The target is an HTH merR-type domain-containing protein from Gammaproteobacteria.

Target sequence: MTHVYRIGEVAARTGCSPESIRHYEKLGLLPPPQRGEQGYRHYDQAALERISFIRHGRNLGLDLHSIQELLALSDHPDTDCSSADDIASRHLAHLEARIAKLQALADELRQVVHQCRGGQSRRLPNHPNAV

Starting nanobody, numbered sequentially along its chain: QVKLQQSGGGLVQPGGSLRLSCAASESISGFLSMGWYRQAPGNQRELVATINSDGSTNYADSVKGRFTISRDNAKNTVYLQMNNLEPGDTAVYYCNLLRGAGFLTLKDYWGQGTQVTVSS

In silico complex, binder last:
């Protein structure tokens, strides 16, 4: 039996507010929701995944246009390969650049953490916390 | 493969308290959502509480004000503090962690389940 979600559970699991979910439906980023007998919105696993992608893509700094383009790759997998390749390659390059920058920052922070632990004698006897 | 180890259930009298724990085999800071579900015999599994990566929480109406979800990223553990327990809270409680698993794909990880029984 396919699991069916109501908007409240989708919001709880994705961190995307019901208002935002409805907004994305109006913008066409989400398909029109299926509705049960009493008119309540029903969401399946694919909808949950799409909502989660939109929510977290926005959190990672993707603009709405970029999210639309990426979702279109999934929506139209038999579309012109040249156009799909161009869209995917551009976003891949941007994502790889962001990953590299975040990894460099993480490496710097790891060095700070390692330095503090390497000098832990300063912290234990004379310092009540590391802030 | 992430493994979730649950603990803290048991038998308690009405009005009592229990704290459930769910320890993950890897860092929980990378998960999108962490939460607790419960299933009583003959019923469907229902959402009890969630805490998202940004710290926001959600609760089922039946547990609001009595249950508190929290996390400790340093210990890779999610907690459910259950106060003022009622016989209706009797169920198997499952922890759930949700993570991205690729383009438009999510992966659920489930704990083994912990029995909570509220009975005099």
């Amino acid at each position: 039996m396919t699991h069916v979600y109501r908007i409240g559970e989708v919001a709880a699991r994705t961190g995307c507010s019901p208002e935002s979910i409805r907004h994305y439906e109006k913008l066409g980023l989400l398909p029109p929701p299926q509705r049960g007998e009493q008119g309540y919105r029903h969401y399946d696993q694919a909808a949950l995944e799409r909502i989660s992608f939109i929510r977290h893509g926005r959190n990672l700094g993707l603009d709405l246009h970029s999210i639309q383009e990426l979702l279109a790759l999934s929506d139209h997998p038999d579309t012109d390969c040249s156009s799909a390749d161009d869209i995917a390659s551009r976003h891949l390059a941007h994502l790889e650049a962001r990953i590299a920058k975040l990894q460099a920052l993480a490496d710097e922070l790891r060095q700070v953490v390692h330095q503090c632990r390497g000098g832990q004698s300063r912290r234990l006897p004379n310092h009540p916390n590391a802030v | 493969q992430v493994k979730l180890q649950q603990s803290g259930g048991g038998l308690v009298q009405p009005g009592g308290s229990l704290r459930l724990s769910c320890a993950a085999s890897e860092s929980i800071s990378g998960f999108l959502s962490m939460g607790w579900y419960r299933q009583a015999p003959g019923n469907q599994r229902e959402l009890v509480a969630t805490i998202n990566s940004d710290g926001s929480t959600n609760y089922a109406d039946s547990v609001k004000g009595r249950f508190t979800i929290s996390r400790d990223n340093a210990k890779n553990t999610v907690y459910l503090q259950m106060n003022n327990l009622e016989p209706g809270d009797t169920a198997v409680y499952y922890c759930n962690l949700l993570r991205g698993a690729g383009f438009l794909t999510l992966k659920d990880y489930w704990g083994q389940g912990t029995q909570v029984t509220v009975s005099s």

Every structure here, and every gain, loss or tie in binding, is computed rather than measured.

Gly100, in the binder's CDR3 loop, makes no lasting contact with the target. Does the Gly100Arg variant still hold on as well as before? Yes, it is predicted to hold even better, and it becomes the current lead. Arg100 hydrogen-bonds to target Ser52 and rests against His56. Its long reach probably outweighs losses elsewhere, including binder Asp54's salt bridge to target Arg55.

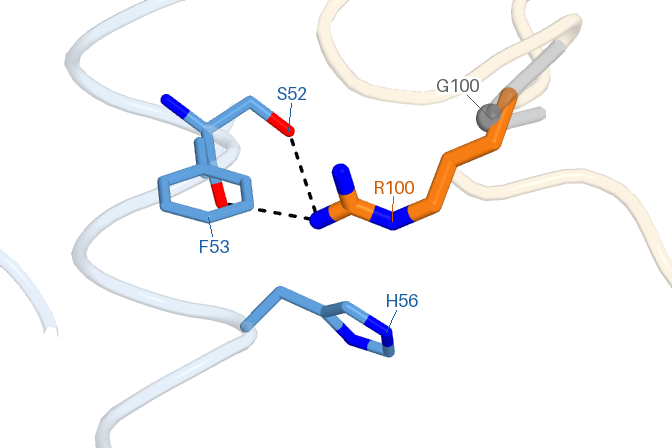
Gly100Arg, with the old side chain gray, the new one orange, and target Ser52, Phe53 and His56 blue. These views use one predicted model apiece and draw its polar contacts as dashes; the description keeps to bonds found in a majority of the models.

Binder Leu106 lies against target Leu48, Glu49 and Ser52, its backbone hydrogen-bonded to Glu49, while binder Asp108 forms a salt bridge with target Arg13. Do Leu106Tyr and Asp108Arg improve recognition? No, predicted recognition worsens sharply. No reliable pose emerges, though placing a positive charge beside Arg13 is a plausible cause.

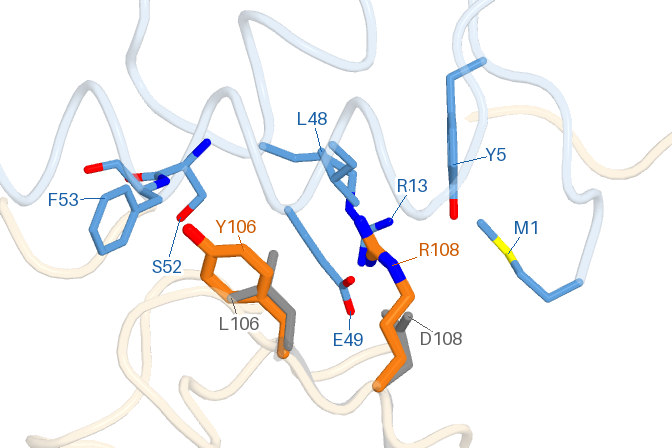
Leu106Tyr and Asp108Arg, overlaid on the lead's pose, near target Arg13, Leu48 and Glu49.

Binder Leu104 touches target Phe53 and Ser74, and binder Leu106 covers target Leu48, Glu49 and Ser52. Do Leu104Asp and Leu106Ile cost us anything? Yes, much of the predicted binding is lost. Asp104 hydrogen-bonds to Ser74 but leaves Phe53, and Ile106 loses Ser52 and the backbone bond to Glu49. A carboxylate probably suits the aromatic surface poorly, but either edit could be responsible.

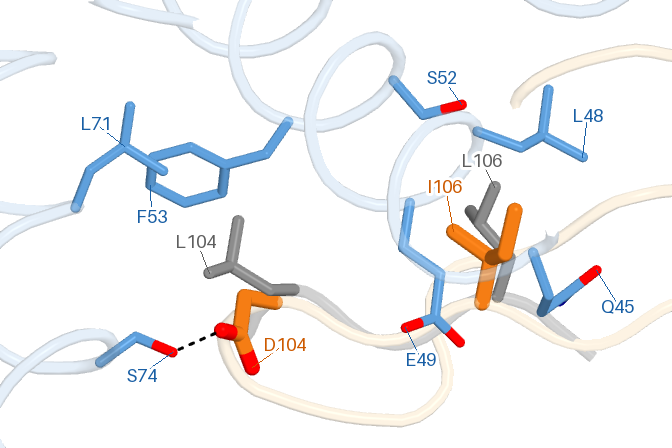
Leu104Asp and Leu106Ile beside target Leu48, Glu49, Phe53 and Ser74.

In the binder's CDR2, Asn52 hydrogen-bonds to the backbone of target Ala12; in CDR3, Leu104 meets target Phe53 and Ser74. Do Asn52Leu and Leu104Ile improve binding? Yes, in the prediction, and both enter the current lead. Leu52 leans on target Arg13, Ile104 adds target Glu49 and Arg50, and binder Thr50 takes up a bond to Ala12's backbone. Broader packing may explain the gain, though this round isolates neither edit.

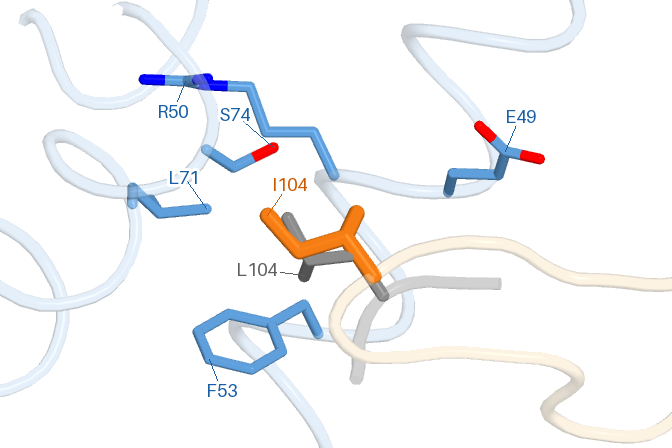
Leu104Ile among target Glu49, Arg50, Phe53 and Ser74.

Thr105, in CDR3, sits against target Glu49. Is Thr105Lys an upgrade or a downgrade? Neither: it is a predicted sideways move, and the current lead keeps threonine. Lys105 forms a salt bridge with Glu49, but the attraction may only repay the cost of drawing both charges away from water.

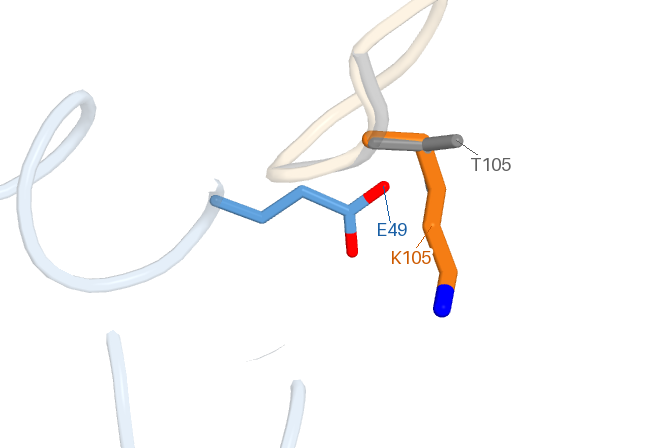
Thr105Lys next to target Glu49.

Binder Leu98 grazes target Arg13, while Phe103, also in CDR3, nestles among target Phe53, Leu70, Leu73 and Ser74. Are Leu98Arg and Phe103Tyr together enhancing, neutral or detrimental? Strongly detrimental to computed affinity. The variant cannot be placed with confidence. Repulsion from Arg13 and a hydroxyl pushed into a greasy patch are both possible reasons.

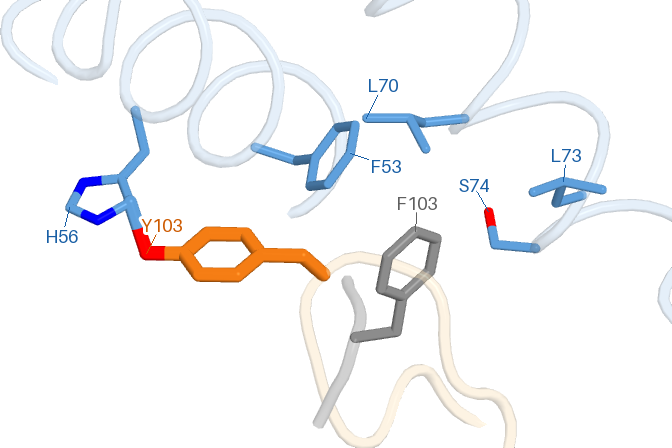
Phe103Tyr with target Phe53, Leu70, Leu73 and Ser74.

Binder Leu98 only brushes target Arg13, and binder Arg100 engages target Ser52 and His56. With Leu98Tyr and Arg100Leu, does the nanobody hold on as well as before? No, it is predicted to hold far less well. Tyr98 lies against Arg13, but Leu100 merely skims target Phe53, and binder Tyr37 and Leu47 lose their packing against target Glu9. Losing the arginine's contacts may matter, as may crowding by the tyrosine.

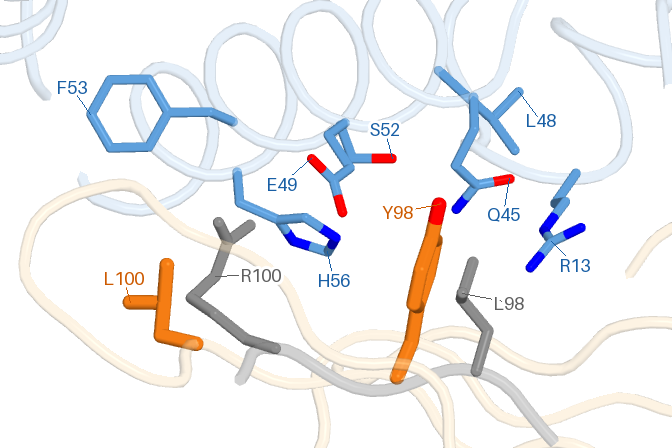
Leu98Tyr and Arg100Leu near target Arg13, Ser52, Phe53 and His56.

Binder Phe103 occupies the patch around target Phe53 and Leu70, and binder Leu106 spans target Leu48, Glu49 and Ser52. Do Phe103Pro and Leu106His confer better recognition? No, modelled recognition falls steeply. There is no trustworthy pose to inspect, but two large hydrophobic side chains are gone, and proline may also reshape the loop.

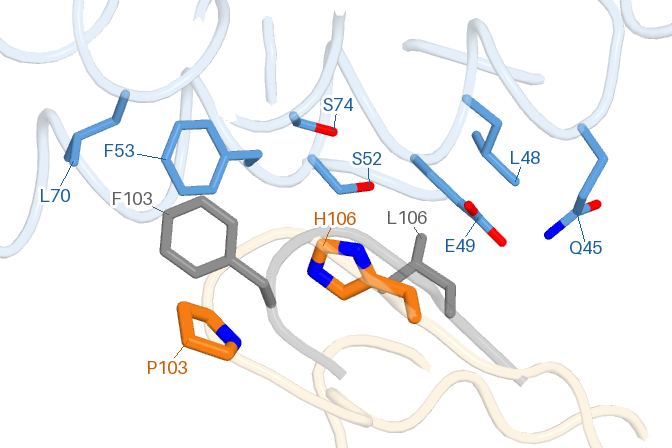
Phe103Pro and Leu106His beside target Leu48, Glu49, Phe53 and Leu70.

Binder Leu106 rests on the target helix bearing Leu48, and binder Asp108 pairs with target Arg13. Is there a cost to Leu106Thr with Asp108Trp? Yes, a heavy one in predicted binding. The pose is uncertain, but threonine offers less nonpolar surface, and bulky tryptophan cannot supply a salt bridge, so both could contribute.

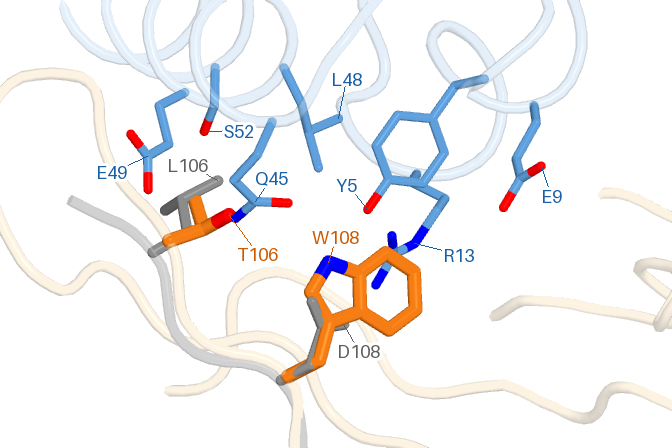
Leu106Thr and Asp108Trp, overlaid on the lead's pose, near target Arg13, Leu48 and Glu49.

Binder Leu106 contacts target Leu48, Glu49 and Ser52. Does Leu106Asn alone improve binding? No, it makes predicted binding worse. Asn106 keeps its packing and backbone bond with Glu49 but lets go of Leu48 and Ser52, and binder Arg100 also loses its bond to Ser52. Since asparagine is polar yet roughly leucine-shaped, leucine's nonpolar surface appears to matter.

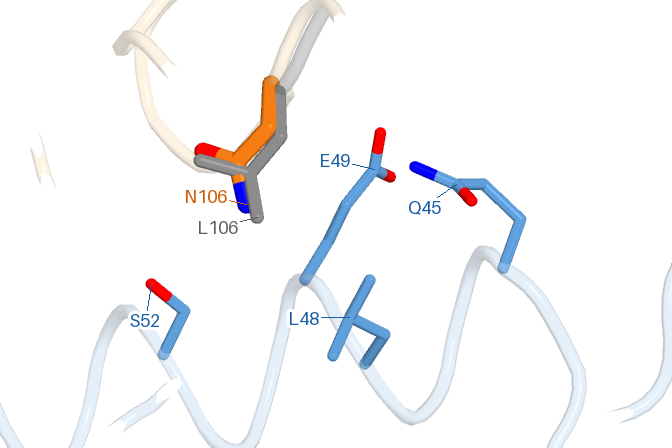
Leu106Asn with target Gln45, Leu48, Glu49 and Ser52.

Binder Leu98 makes only glancing contact with target Arg13. Is Leu98Ile an upgrade or a downgrade? A predicted downgrade. Ile98 does press against Arg13, but binder Ser33 and Leu52 lose that residue, and binder Leu106 loses target Leu48. Branching nearer the backbone may disturb the surrounding fit.

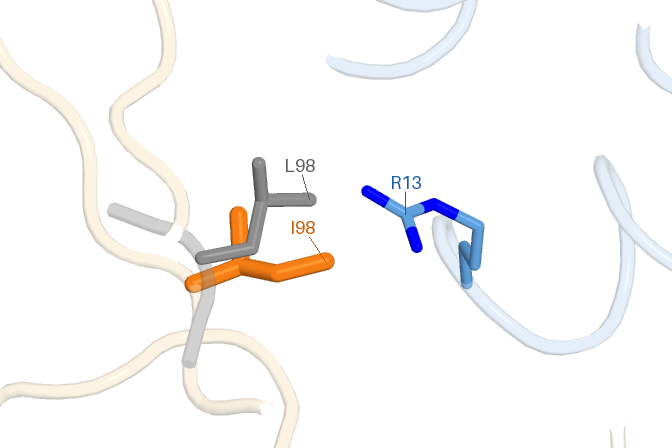
Leu98Ile next to target Arg13.

Ser33, in the binder's CDR1, and Leu52, in CDR2, both touch target Arg13. Is Ser33Glu with Leu52Ala enhancing, neutral or detrimental? Severely detrimental to modelled affinity, with no dependable pose. Glutamate could in principle pair with arginine, but it may lack room here, and alanine gives up most of leucine's packing surface.

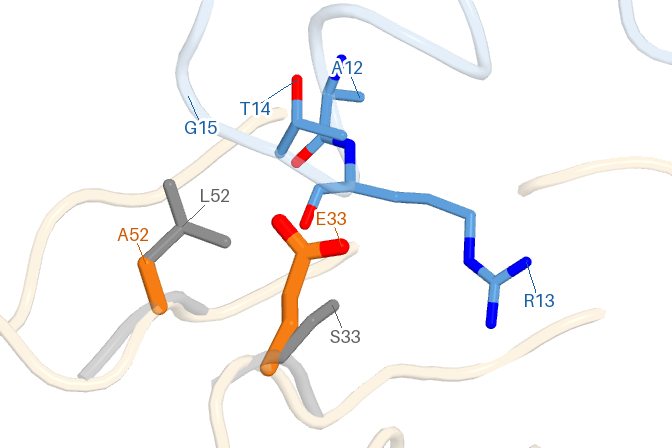
Ser33Glu and Leu52Ala, overlaid on the lead's pose, near target Ala12, Arg13 and Thr14.

The binder's small Ser33 sits against target Arg13. Does the Ser33Leu variant hold on as well as before? No, it is expected to hold less well. Leu33 still touches Arg13, but binder Leu52 no longer does, suggesting that a larger side chain competes with its neighbor for space.

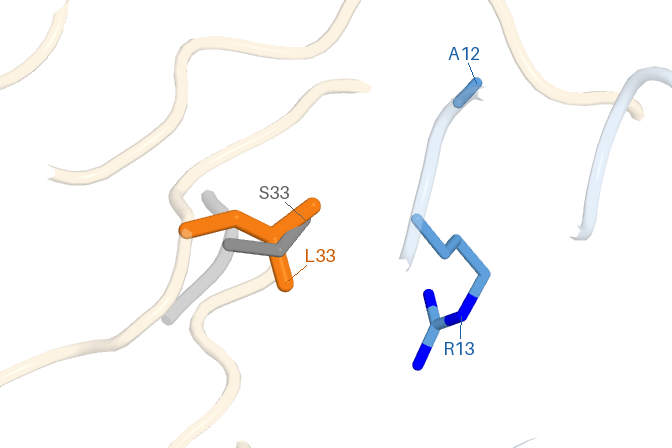
Ser33Leu beside target Ala12 and Arg13.

Leu32, in CDR1, scarcely reaches target Ser52, and binder Thr105 lies against target Glu49. Do Leu32Val and Thr105Lys improve recognition? Yes, predicted recognition improves, and both join the current lead. Lys105 forms a salt bridge with Glu49, while Val32 just brushes target Arg13 and Ser52. Thr105Lys alone was neutral on the same lead, so valine seems to make the difference, by itself or together with lysine. Its faint contacts do not explain why.

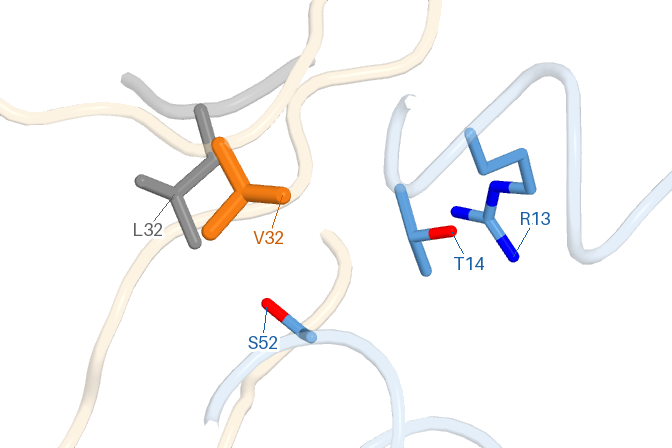
Leu32Val with target Arg13, Thr14 and Ser52.

Binder Thr50 touches target Ala12 and hydrogen-bonds to its backbone, while binder Leu106 now rests on target Leu48 and Glu49. Do Thr50Tyr and Leu106Val improve binding? No, computed binding gets worse. Tyr50 trades Ala12 for target Arg13, which loses its hydrogen bond with binder Tyr37. Val106 gives up Leu48 and the backbone bond to Glu49. Either set of losses could account for the decline.

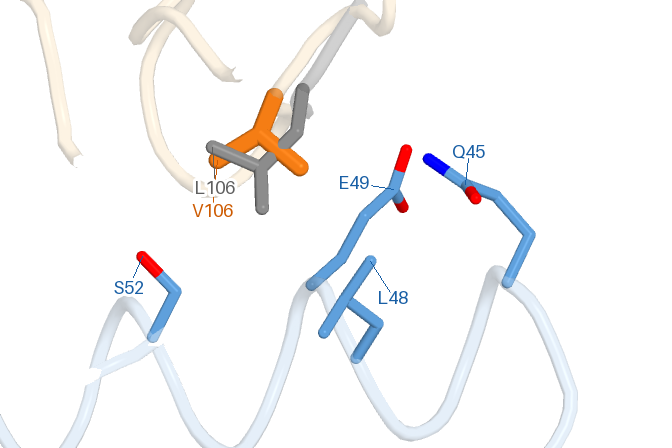
Leu106Val near target Gln45, Leu48, Glu49 and Ser52.

Binder Ile104 fits among target Glu49, Phe53, Leu71 and Ser74. Is Ile104Thr an upgrade or a downgrade? Neither, by the prediction, so isoleucine stays. Thr104 keeps Phe53 and hydrogen-bonds to Ser74, which may offset the packing it loses with Glu49 and Leu71.

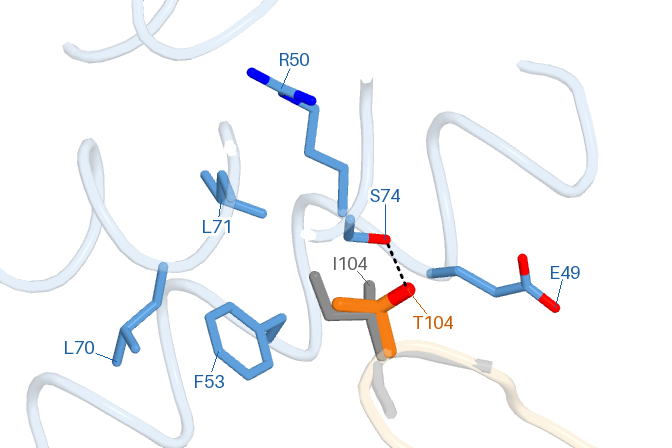
Ile104Thr among target Glu49, Phe53, Leu71 and Ser74.

In the current lead, Leu98 lies against target Arg13, and Ile104 against target Glu49, Phe53, Leu71 and Ser74. Are Leu98Ile and Ile104Leu enhancing, neutral or detrimental? Detrimental to predicted affinity. Leu104 loses Glu49, and although Ile98 keeps Arg13, binder Ser33 and Asn96 lose their contacts with it. Leu98Ile hurt on its own in an earlier round, so it probably contributes here.

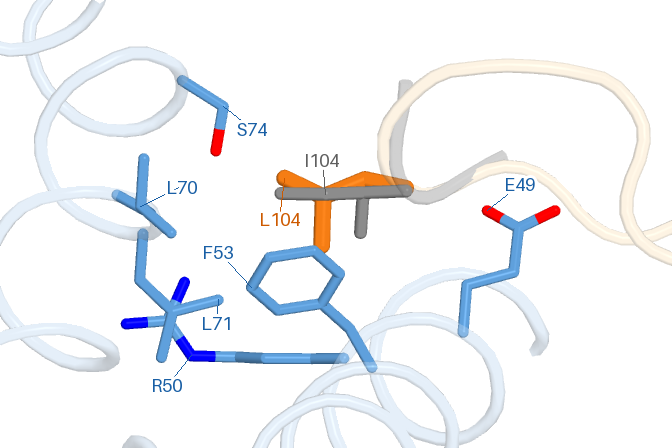
Ile104Leu beside target Glu49, Phe53, Leu71 and Ser74.

Binder Asp108 makes a salt bridge with target Arg13. Does the Asp108Gln variant hold on as well as before? No, its modelled hold is weaker. Gln108 hydrogen-bonds to target Tyr5, Arg13 and Gln45, and binder Leu98 shifts from Arg13 to target Leu48. Neutral hydrogen bonds apparently do not make up for the charge pair.

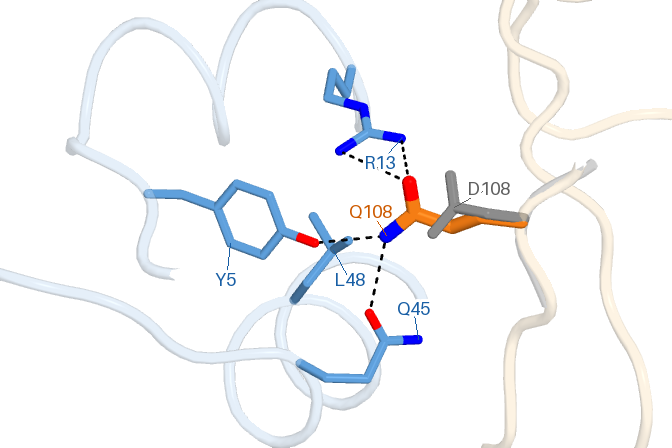
Asp108Gln with target Tyr5, Arg13, Gln45 and Leu48.

The best design carries Leu32Val, Asn52Leu, Gly100Arg, Leu104Ile and Thr105Lys. It is predicted to bind far better than the starting nanobody, with a confidently modelled interface.

Final sequence: QVKLQQSGGGLVQPGGSLRLSCAASESISGFVSMGWYRQAPGNQRELVATILSDGSTNYADSVKGRFTISRDNAKNTVYLQMNNLEPGDTAVYYCNLLRRAGFIKLKDYWGQGTQVTVSS

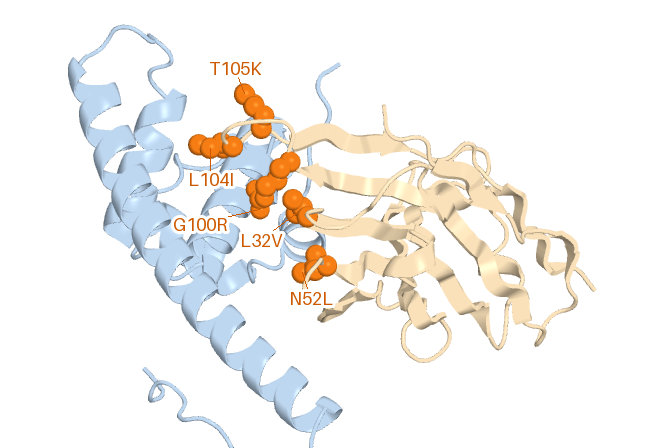
The final complex, with the target pale blue, the binder pale orange and the changed side chains as orange spheres.

The predictions favor a binder that engages two areas of this target. The first centers on target Arg13, which is best served by a negative charge at binder position 108, leucine at 98, a small residue at 33, and hydrogen bonds from binder Tyr37 and Asn96. Binder Leu52 adds packing there, and binder Thr50 holds the backbone of target Ala12, though neither was tested alone. Variants that add bulk or positive charge around Arg13 fare poorly.

The second is the helical surface carrying target Leu48, Glu49, Phe53 and Leu70, which CDR3 covers. Here the predictions favor arginine at binder position 100, reaching target Ser52 and His56, and leucine at 106, where every variant with a replacement does worse. Binder Phe103 appears worth keeping, although it was only changed alongside other edits. Position 104 accepts isoleucine or threonine, while aspartate is suspect, and Lys105 comes with a gain only alongside Val32. In both areas, avoid buying a new contact at the price of those its neighbors already make.